# Fitting a minibinder to the helical face of a DUF6388 protein

The surface this binder covers is built mostly from helices, with nonpolar patches bordered by charged and polar side chains. It belongs to a DUF6388 family protein from Enterobacteriaceae, and the binder is a three-helix miniprotein of 63 residues. All structures and binding outcomes here come from computation, with nothing measured in the lab.

Target sequence: MKTRKQCFEDARQLFISSNQVFIENIQNDAKSIASILGITEDDFINEEVNKAFMKHLDTLPGNSTVRIIEMMAPDEATKKALLLEYYQEISSVLGIPFETYLKENHITL

Starting binder: MSSKLRMLIWGYPRLSKKYKKAIKKKNKSAIKMYERKFKFLEKIIENPGESDKDPMEVWQLLQ

Predicted starting complex, target first:
């Protein structure tokens, strides 16, 4: 089954393909900046792309993780499974019952 | 302690913004929810070797 991590990687690649000028500028700067920092060019590029991607996601209304699952899940069954997994993990780390989390956040699955 | 909580709030702008909005609206349920999210983040920062979650997963769980 496609994972939440795979959904995020697909969304990241879409972001890259939609922002080629920005990516090109990062790549053009990579050789000199990576050398100064003592890291590889690929590490520098990857870190800058990740920061930009997360900043973009942070500008979206609502829960961007839910949005990415909805966009990138291949079918309705996978979407529901990934949303269930995500909400269960949130409720677990917050230390509250799953059904309580759904009710208080007005979530219907 | 208080200083650390302030840094956590200011270091996560979107989470901090939602928390401040919940306070302004006196939404007790939302305030409690965001305080639980800050407690989770504080645990991760104070115990970096105990979590199997990468930074992207932590970010996803804080939304």

In the starting model, the binder's helix 3 lies across target F8, M54 and a stretch running from Y86 to V93. Helix 2 continues over target V93, L94, I96 and Y101, while helix 1 reaches target D58. Each round makes one or two substitutions in the best design so far and is judged against it.

## Helices 2 and 3 along the nonpolar stretch

Round 1 makes L61I, which is likely a wash for predicted binding. In helix 3, binder L61 nestles against target Y86, E89, I90 and V93. Isoleucine keeps E89 and V93 but loses Y86 and I90, while binder M56 picks up target F53. A similarly sized nonpolar side chain appears acceptable despite branching closer to the backbone. The starting design stays in place.

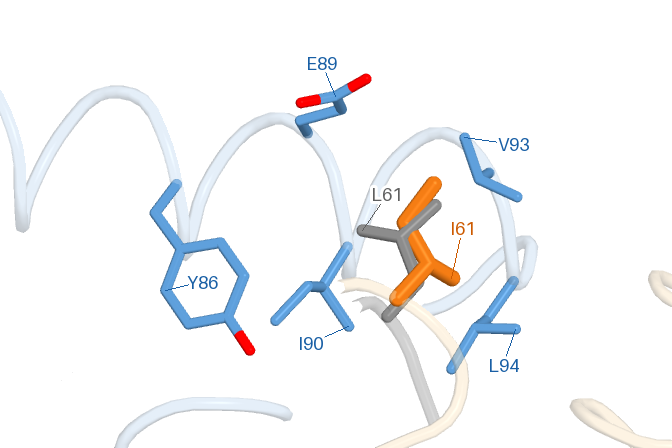
Binder L61I beside target Y86, E89, I90 and V93, with the old side chain gray, the new one orange and the target's residues blue. In every panel, a dashed line is a polar contact in that particular model; some don't hold up in repeat predictions, and the text doesn't count them.

In round 2, R14E with F40W may leave the binder about equally potent in the prediction. Binder R14, in helix 1, gives up a salt bridge to target D58 and a hydrogen bond to the backbone of target G62, and the glutamate puts like charges close together. In helix 2, tryptophan rests on target V93 as phenylalanine did. Either the salt bridge matters little or the substitutions offset each other. Neither is kept.

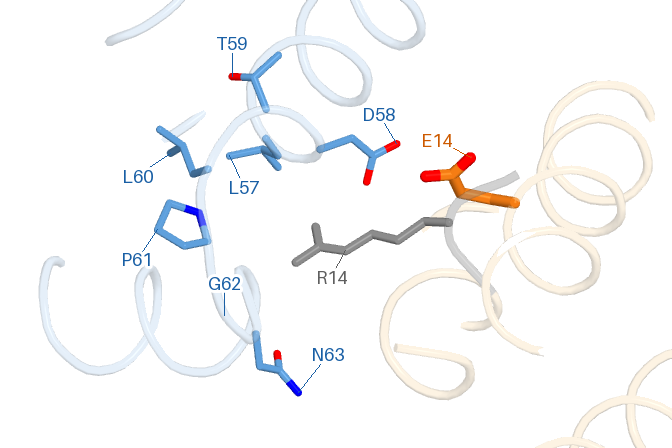
Binder R14E near target L57, D58 and G62.

Round 3 pairs F40L with Q60Y, and according to the structural model, binding decreases sharply. Binder F40 covered target V93. Binder Q60, in helix 3, hydrogen-bonded to target R4, lay against F8 and T65, and bonded to Y86 through its backbone. A tyrosine ring may be too bulky there, but the variant cannot be placed reliably and the blame cannot be divided. Both are dropped.

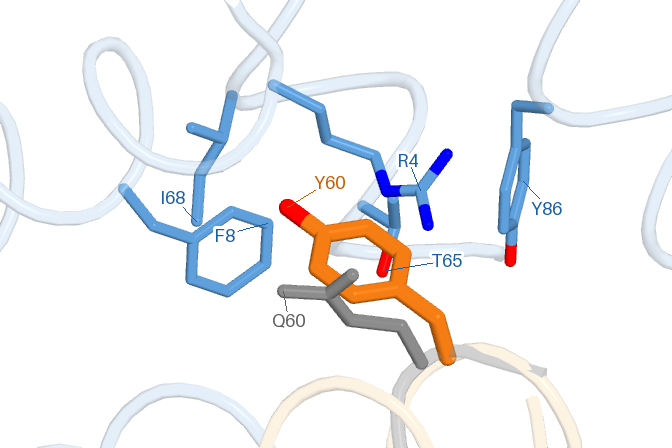
Binder Q60Y laid onto the earlier design's pose, among target R4, F8, T65 and Y86.

Round 4 brings R36M and K37L, a change that seems to hurt predicted binding badly. Both helix 2 residues leaned on target L94, and R36 also touched target I96 and hydrogen-bonded to the L94 backbone. Nonpolar replacements sound suitable for such neighbors, yet the model finds no dependable binding arrangement, leaving the cause unclear. The pair is discarded.

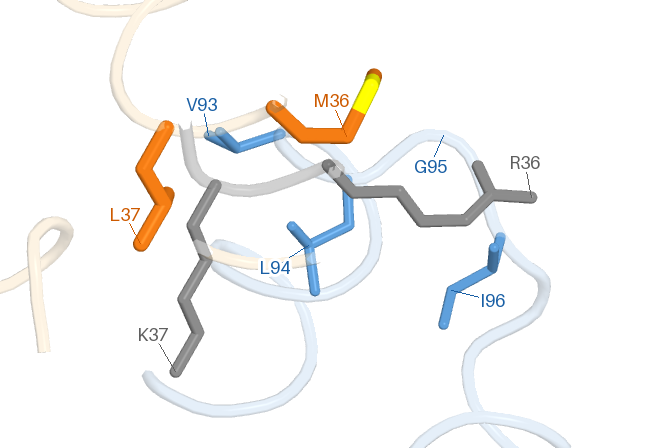
Binder R36M and K37L beside target V93, L94 and I96.

Round 5 makes L61R alone, likely a major setback for predicted binding. The leucine's seat against target Y86, E89, I90 and V93 gives way to an uncertain placement of the whole binder. Although E89 is a potential partner for arginine, the site is largely nonpolar, and burying a charge there probably costs too much. Leucine stays.

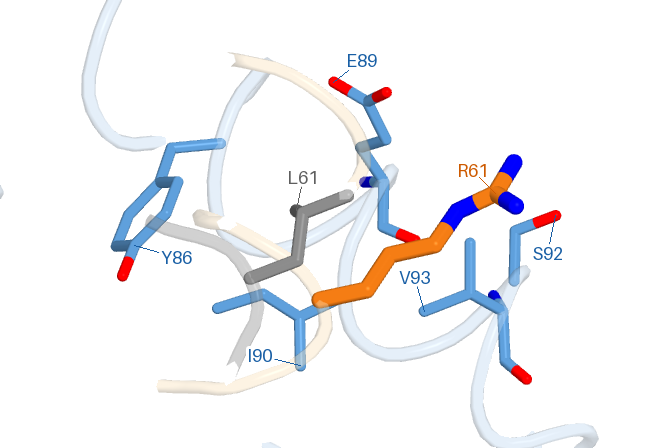
Binder L61R laid onto the earlier design's pose, facing target Y86, E89, I90 and V93.

## The binder's tail and the neighboring helices

In round 6, K37Y with Q63Y may render the binder less potent, by the model's estimate. Binder Y37 adds target I90 to the existing contact with L94. At the binder's tail, Y63 trades glutamine's hydrogen bonds to target S64 and T65 for contact with M54 and S64 and backbone bonds to N63 and S64.

Elsewhere, binder S3 gains a bond to target E47, but binder M56 and W59 lose target F8, and W59 also loses target L57. The new rings may disturb how helix 3 sits, though neither can be singled out. Neither is retained.

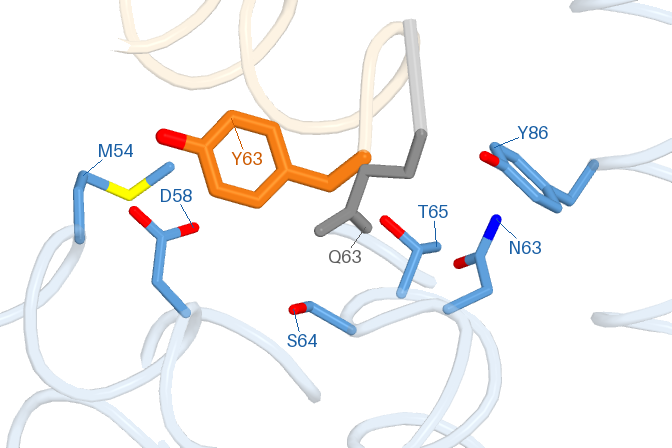
Binder Q63Y near target M54, N63, S64 and T65.

Round 7 combines R36W and L61H, and the structural model predicts a steep fall in binding. The contacts of binder R36 with target L94 and I96, and of binder L61 around target I90, have no trustworthy counterparts in the variant. Polar histidine may suit the leucine's site poorly, which would mask any effect of the tryptophan. Both are set aside.

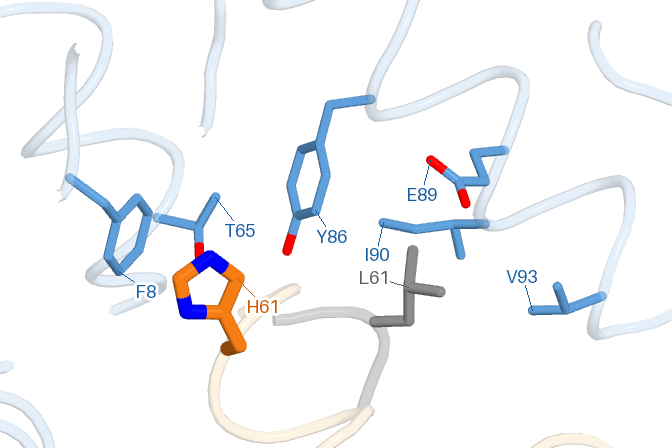
Binder L61H laid onto the earlier design's pose, near target Y86, E89, I90 and V93.

In round 8, the E57L and L61Q change seems to do great harm to predicted binding. Binder E57, in helix 3, had no consistent partner on the target, whereas binder L61 was surrounded by them. With no credible docking to inspect, suspicion falls on the polar glutamine, although this pair cannot prove it. The starting design remains.

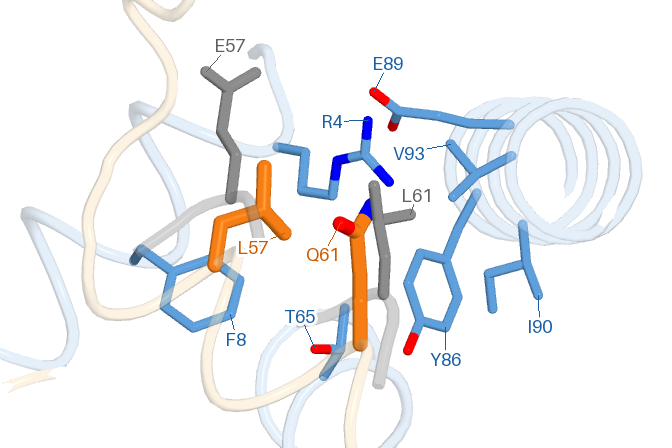
Binder L61Q and E57L with target R4, F8, Y86, E89, I90 and V93.

Round 9 makes M33W and Q63K, likely a severe setback for computed binding. Binder M33, in helix 2, fitted against target I96 and Y101, and binder Q63 hydrogen-bonded to target S64 and T65. Tryptophan is bulkier and stiffer than methionine, and lysine cannot accept hydrogen bonds as glutamine does. Either could explain why the model no longer settles on a complex. Neither goes forward.

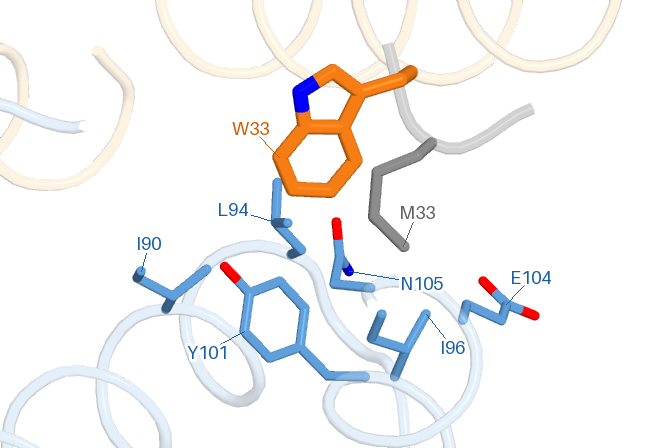
Binder M33W beside target I96, Y101, E104 and N105.

In round 10, F40L with E57Q may make the binder less potent in the prediction. Binder L40 still meets target V93 and adds L94, while position 57 stays clear of the target. However, binder R36 no longer lies against target L94, and binder L61 loses target Y86. The smaller side chain at 40 may subtly shift its neighbors, but the glutamine could also contribute. Both are dropped.

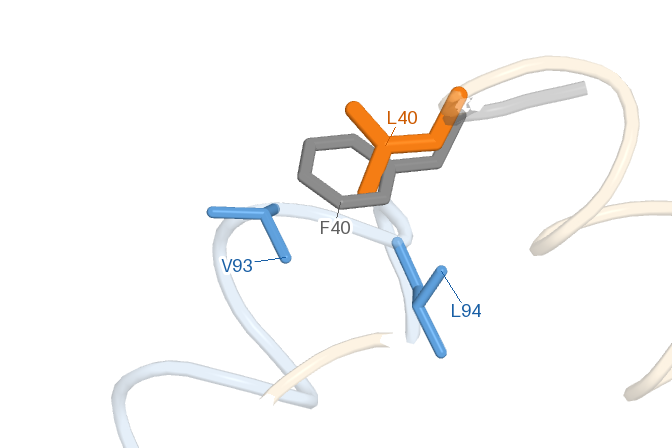
Binder F40L against target V93 and L94.

## Helix 2 beside target L94, and the face of helix 1

Round 11 makes R36Y, and according to the structural model, binding increases greatly. Tyrosine gives up arginine's hydrogen bond to the backbone of target L94 but keeps the contacts with L94 and I96. A flat ring plausibly covers these nonpolar residues better than a flexible, charged chain does. Methionine and tryptophan were only tried here alongside other substitutions, so they offer no clean comparison.

The effects spread to helix 1, where binder S3 hydrogen-bonds to target E47, R6 forms a salt bridge with D43, and M7 meets K51. Meanwhile binder W59 loses target F8 and L57, and binder Q60 loses target T65. This suggests that the whole binder settles differently. The R36Y variant becomes the best design so far.

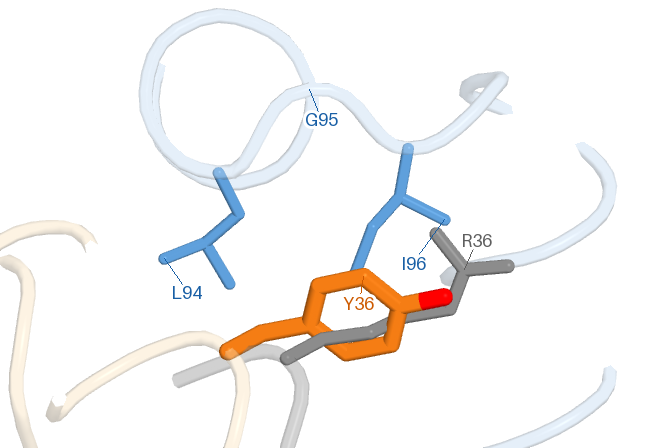
Binder R36Y beside target L94, G95 and I96.

In round 12, the R6G change seems to hurt predicted binding heavily. Binder R6 formed salt bridges with target D43 and E47, which glycine cannot reach. Binder S3 and M7 also lose their partners, while W59 and Q60 recover their earlier ones. The arginine appears to hold helix 1 against this acidic patch, though glycine may also weaken the helix itself. R6 stays.

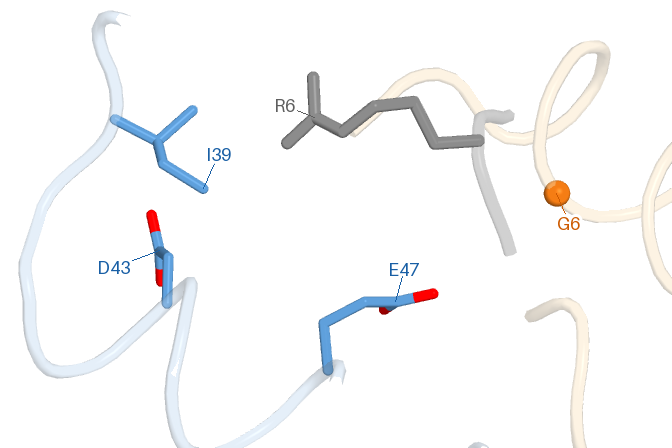
Binder R6G opposite target I39, D43 and E47.

Round 13 joins F40L and L61K, likely a large setback for predicted binding. Binder F40 now spans target V93 and L94, and binder L61 holds its usual site around target I90, but the variant has no convincing position on the target. Lysine presumably suffers the same burial penalty as arginine in round 5, and F40L may add to it. Both are rejected.

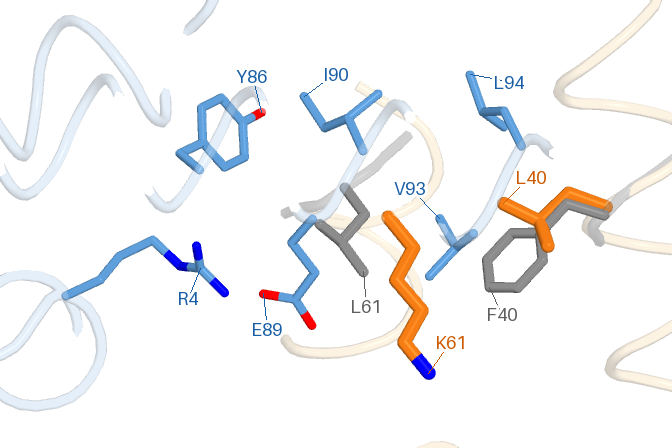
Binder L61K and F40L laid onto the earlier design's pose, near target Y86, E89, I90, V93 and L94.

In round 14, L15V with F40W may render the binder far less potent, as modelled. Position 15, in helix 1, has no lasting target contact with either side chain, and W40 keeps target V93 but loses L94. Binder S3 and M7 lose target E47, R6 loses D43, and binder E57 approaches the like-charged target E89.

F40W was part of a neutral pair in round 2. Perhaps valine, a poorer helix former, unsettles helix 1, or tryptophan fits less well beside binder Y36. Neither substitution is kept.

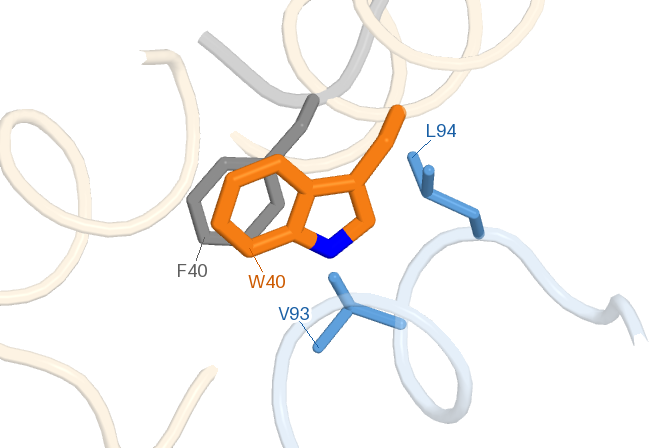
Binder F40W against target V93 and L94.

## The rims near target D58 and E104

Round 15 makes G11L and W59Y, and the structural model predicts an increase in binding. Binder W59, in helix 3, touched only target M54. Tyrosine lies against M54, L57 and D58 and hydrogen-bonds to D58 and S64, a good chemical match for a site where nonpolar and polar surfaces meet. Binder Q60 also regains target T65.

In helix 1, L11 only grazes target M54, but replacing glycine may steady the helix. The credit cannot be split, and both substitutions join R36Y in the best design so far.

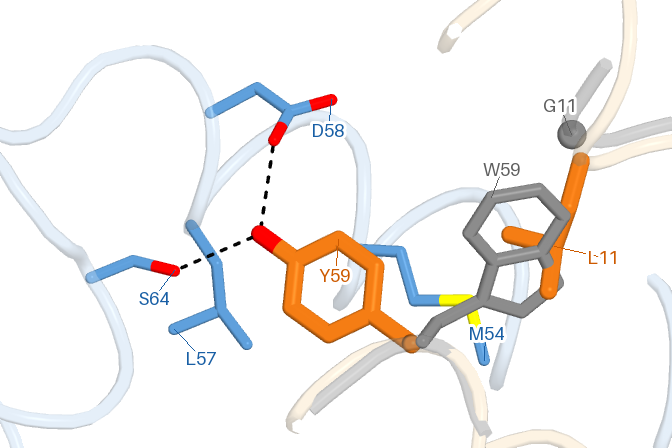
Binder W59Y and G11L near target M54, L57, D58 and S64.

In round 16, the R14S and L61V change seems to hurt predicted binding a great deal. Binder S14 only brushes target D58, with no salt bridge, and V61 loses its hold on target Y86, E89, I90 and V93. Helix 2 shifts as well, with binder M33 leaving target I96 and Y101. Given that the R14E pair was tolerated, valine's short reach is the likelier cause, though it is not isolated. Both are discarded.

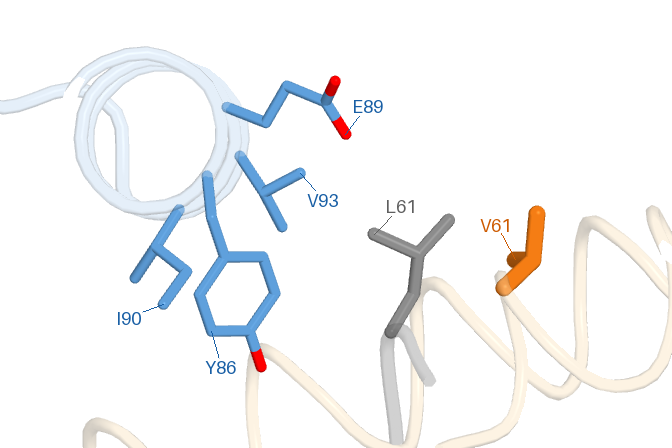
Binder L61V opposite target Y86, E89, I90 and V93.

Round 17 makes S29H, likely a wash for predicted binding. In helix 2, binder S29 hydrogen-bonds to both the side chain and the backbone of target E104. Histidine keeps the backbone bond, rests against E104 and bonds to target N105, while binder K32 gains a salt bridge to E104. These extra contacts bring no clear benefit, perhaps because they compete with water at the rim. Serine stays.

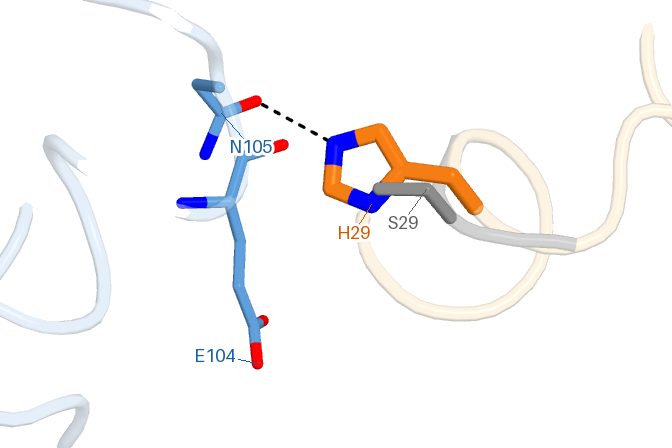
Binder S29H beside target E104 and N105.

## What this surface asks of a binder

The best design overall carries G11L, R36Y and W59Y. It is predicted to bind far better than the starting design, with a confidently modelled interface.

Final binder: MSSKLRMLIWLYPRLSKKYKKAIKKKNKSAIKMYEYKFKFLEKIIENPGESDKDPMEVYQLLQ

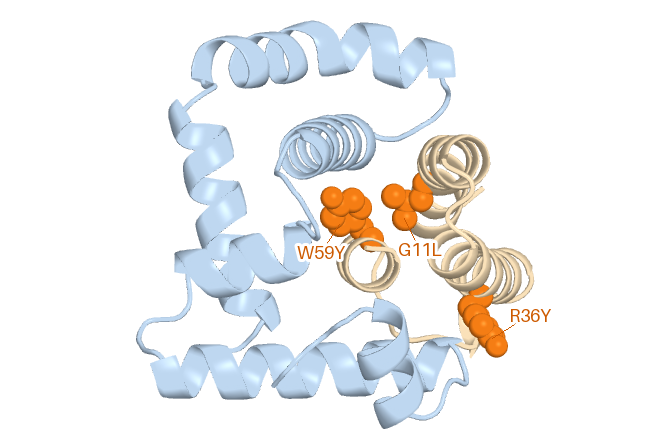
The whole final complex, with the target pale blue, the binder pale orange and the side chains that differ from the start shown as orange spheres.

The predictions favor nonpolar coverage of the target from Y86 to I96. Binder position 61 suits leucine or isoleucine, and tyrosine at 36, over target L94 and I96, gives the clearest gain. Binder M33 and F40 extend this coverage, and no variant replacing them does better.

Around that core, the predictions favor arginine at binder position 6, facing target D43 and E47. Tyrosine at 59 suits the mixed surface around target M54, D58 and S64, at least together with L11. Binder M56 and Q60 cover target F8, with the glutamine also bonding to target R4. Position 29 accepts serine or histidine, and the salt bridge from R14 may be dispensable.

The predictions argue against a charge at binder position 61 and against glycine at 6. On the weaker evidence of paired substitutions, they also discourage polar or shorter side chains at 61, leucine at 40, and bulky rings at 33, 37, 60 or 63.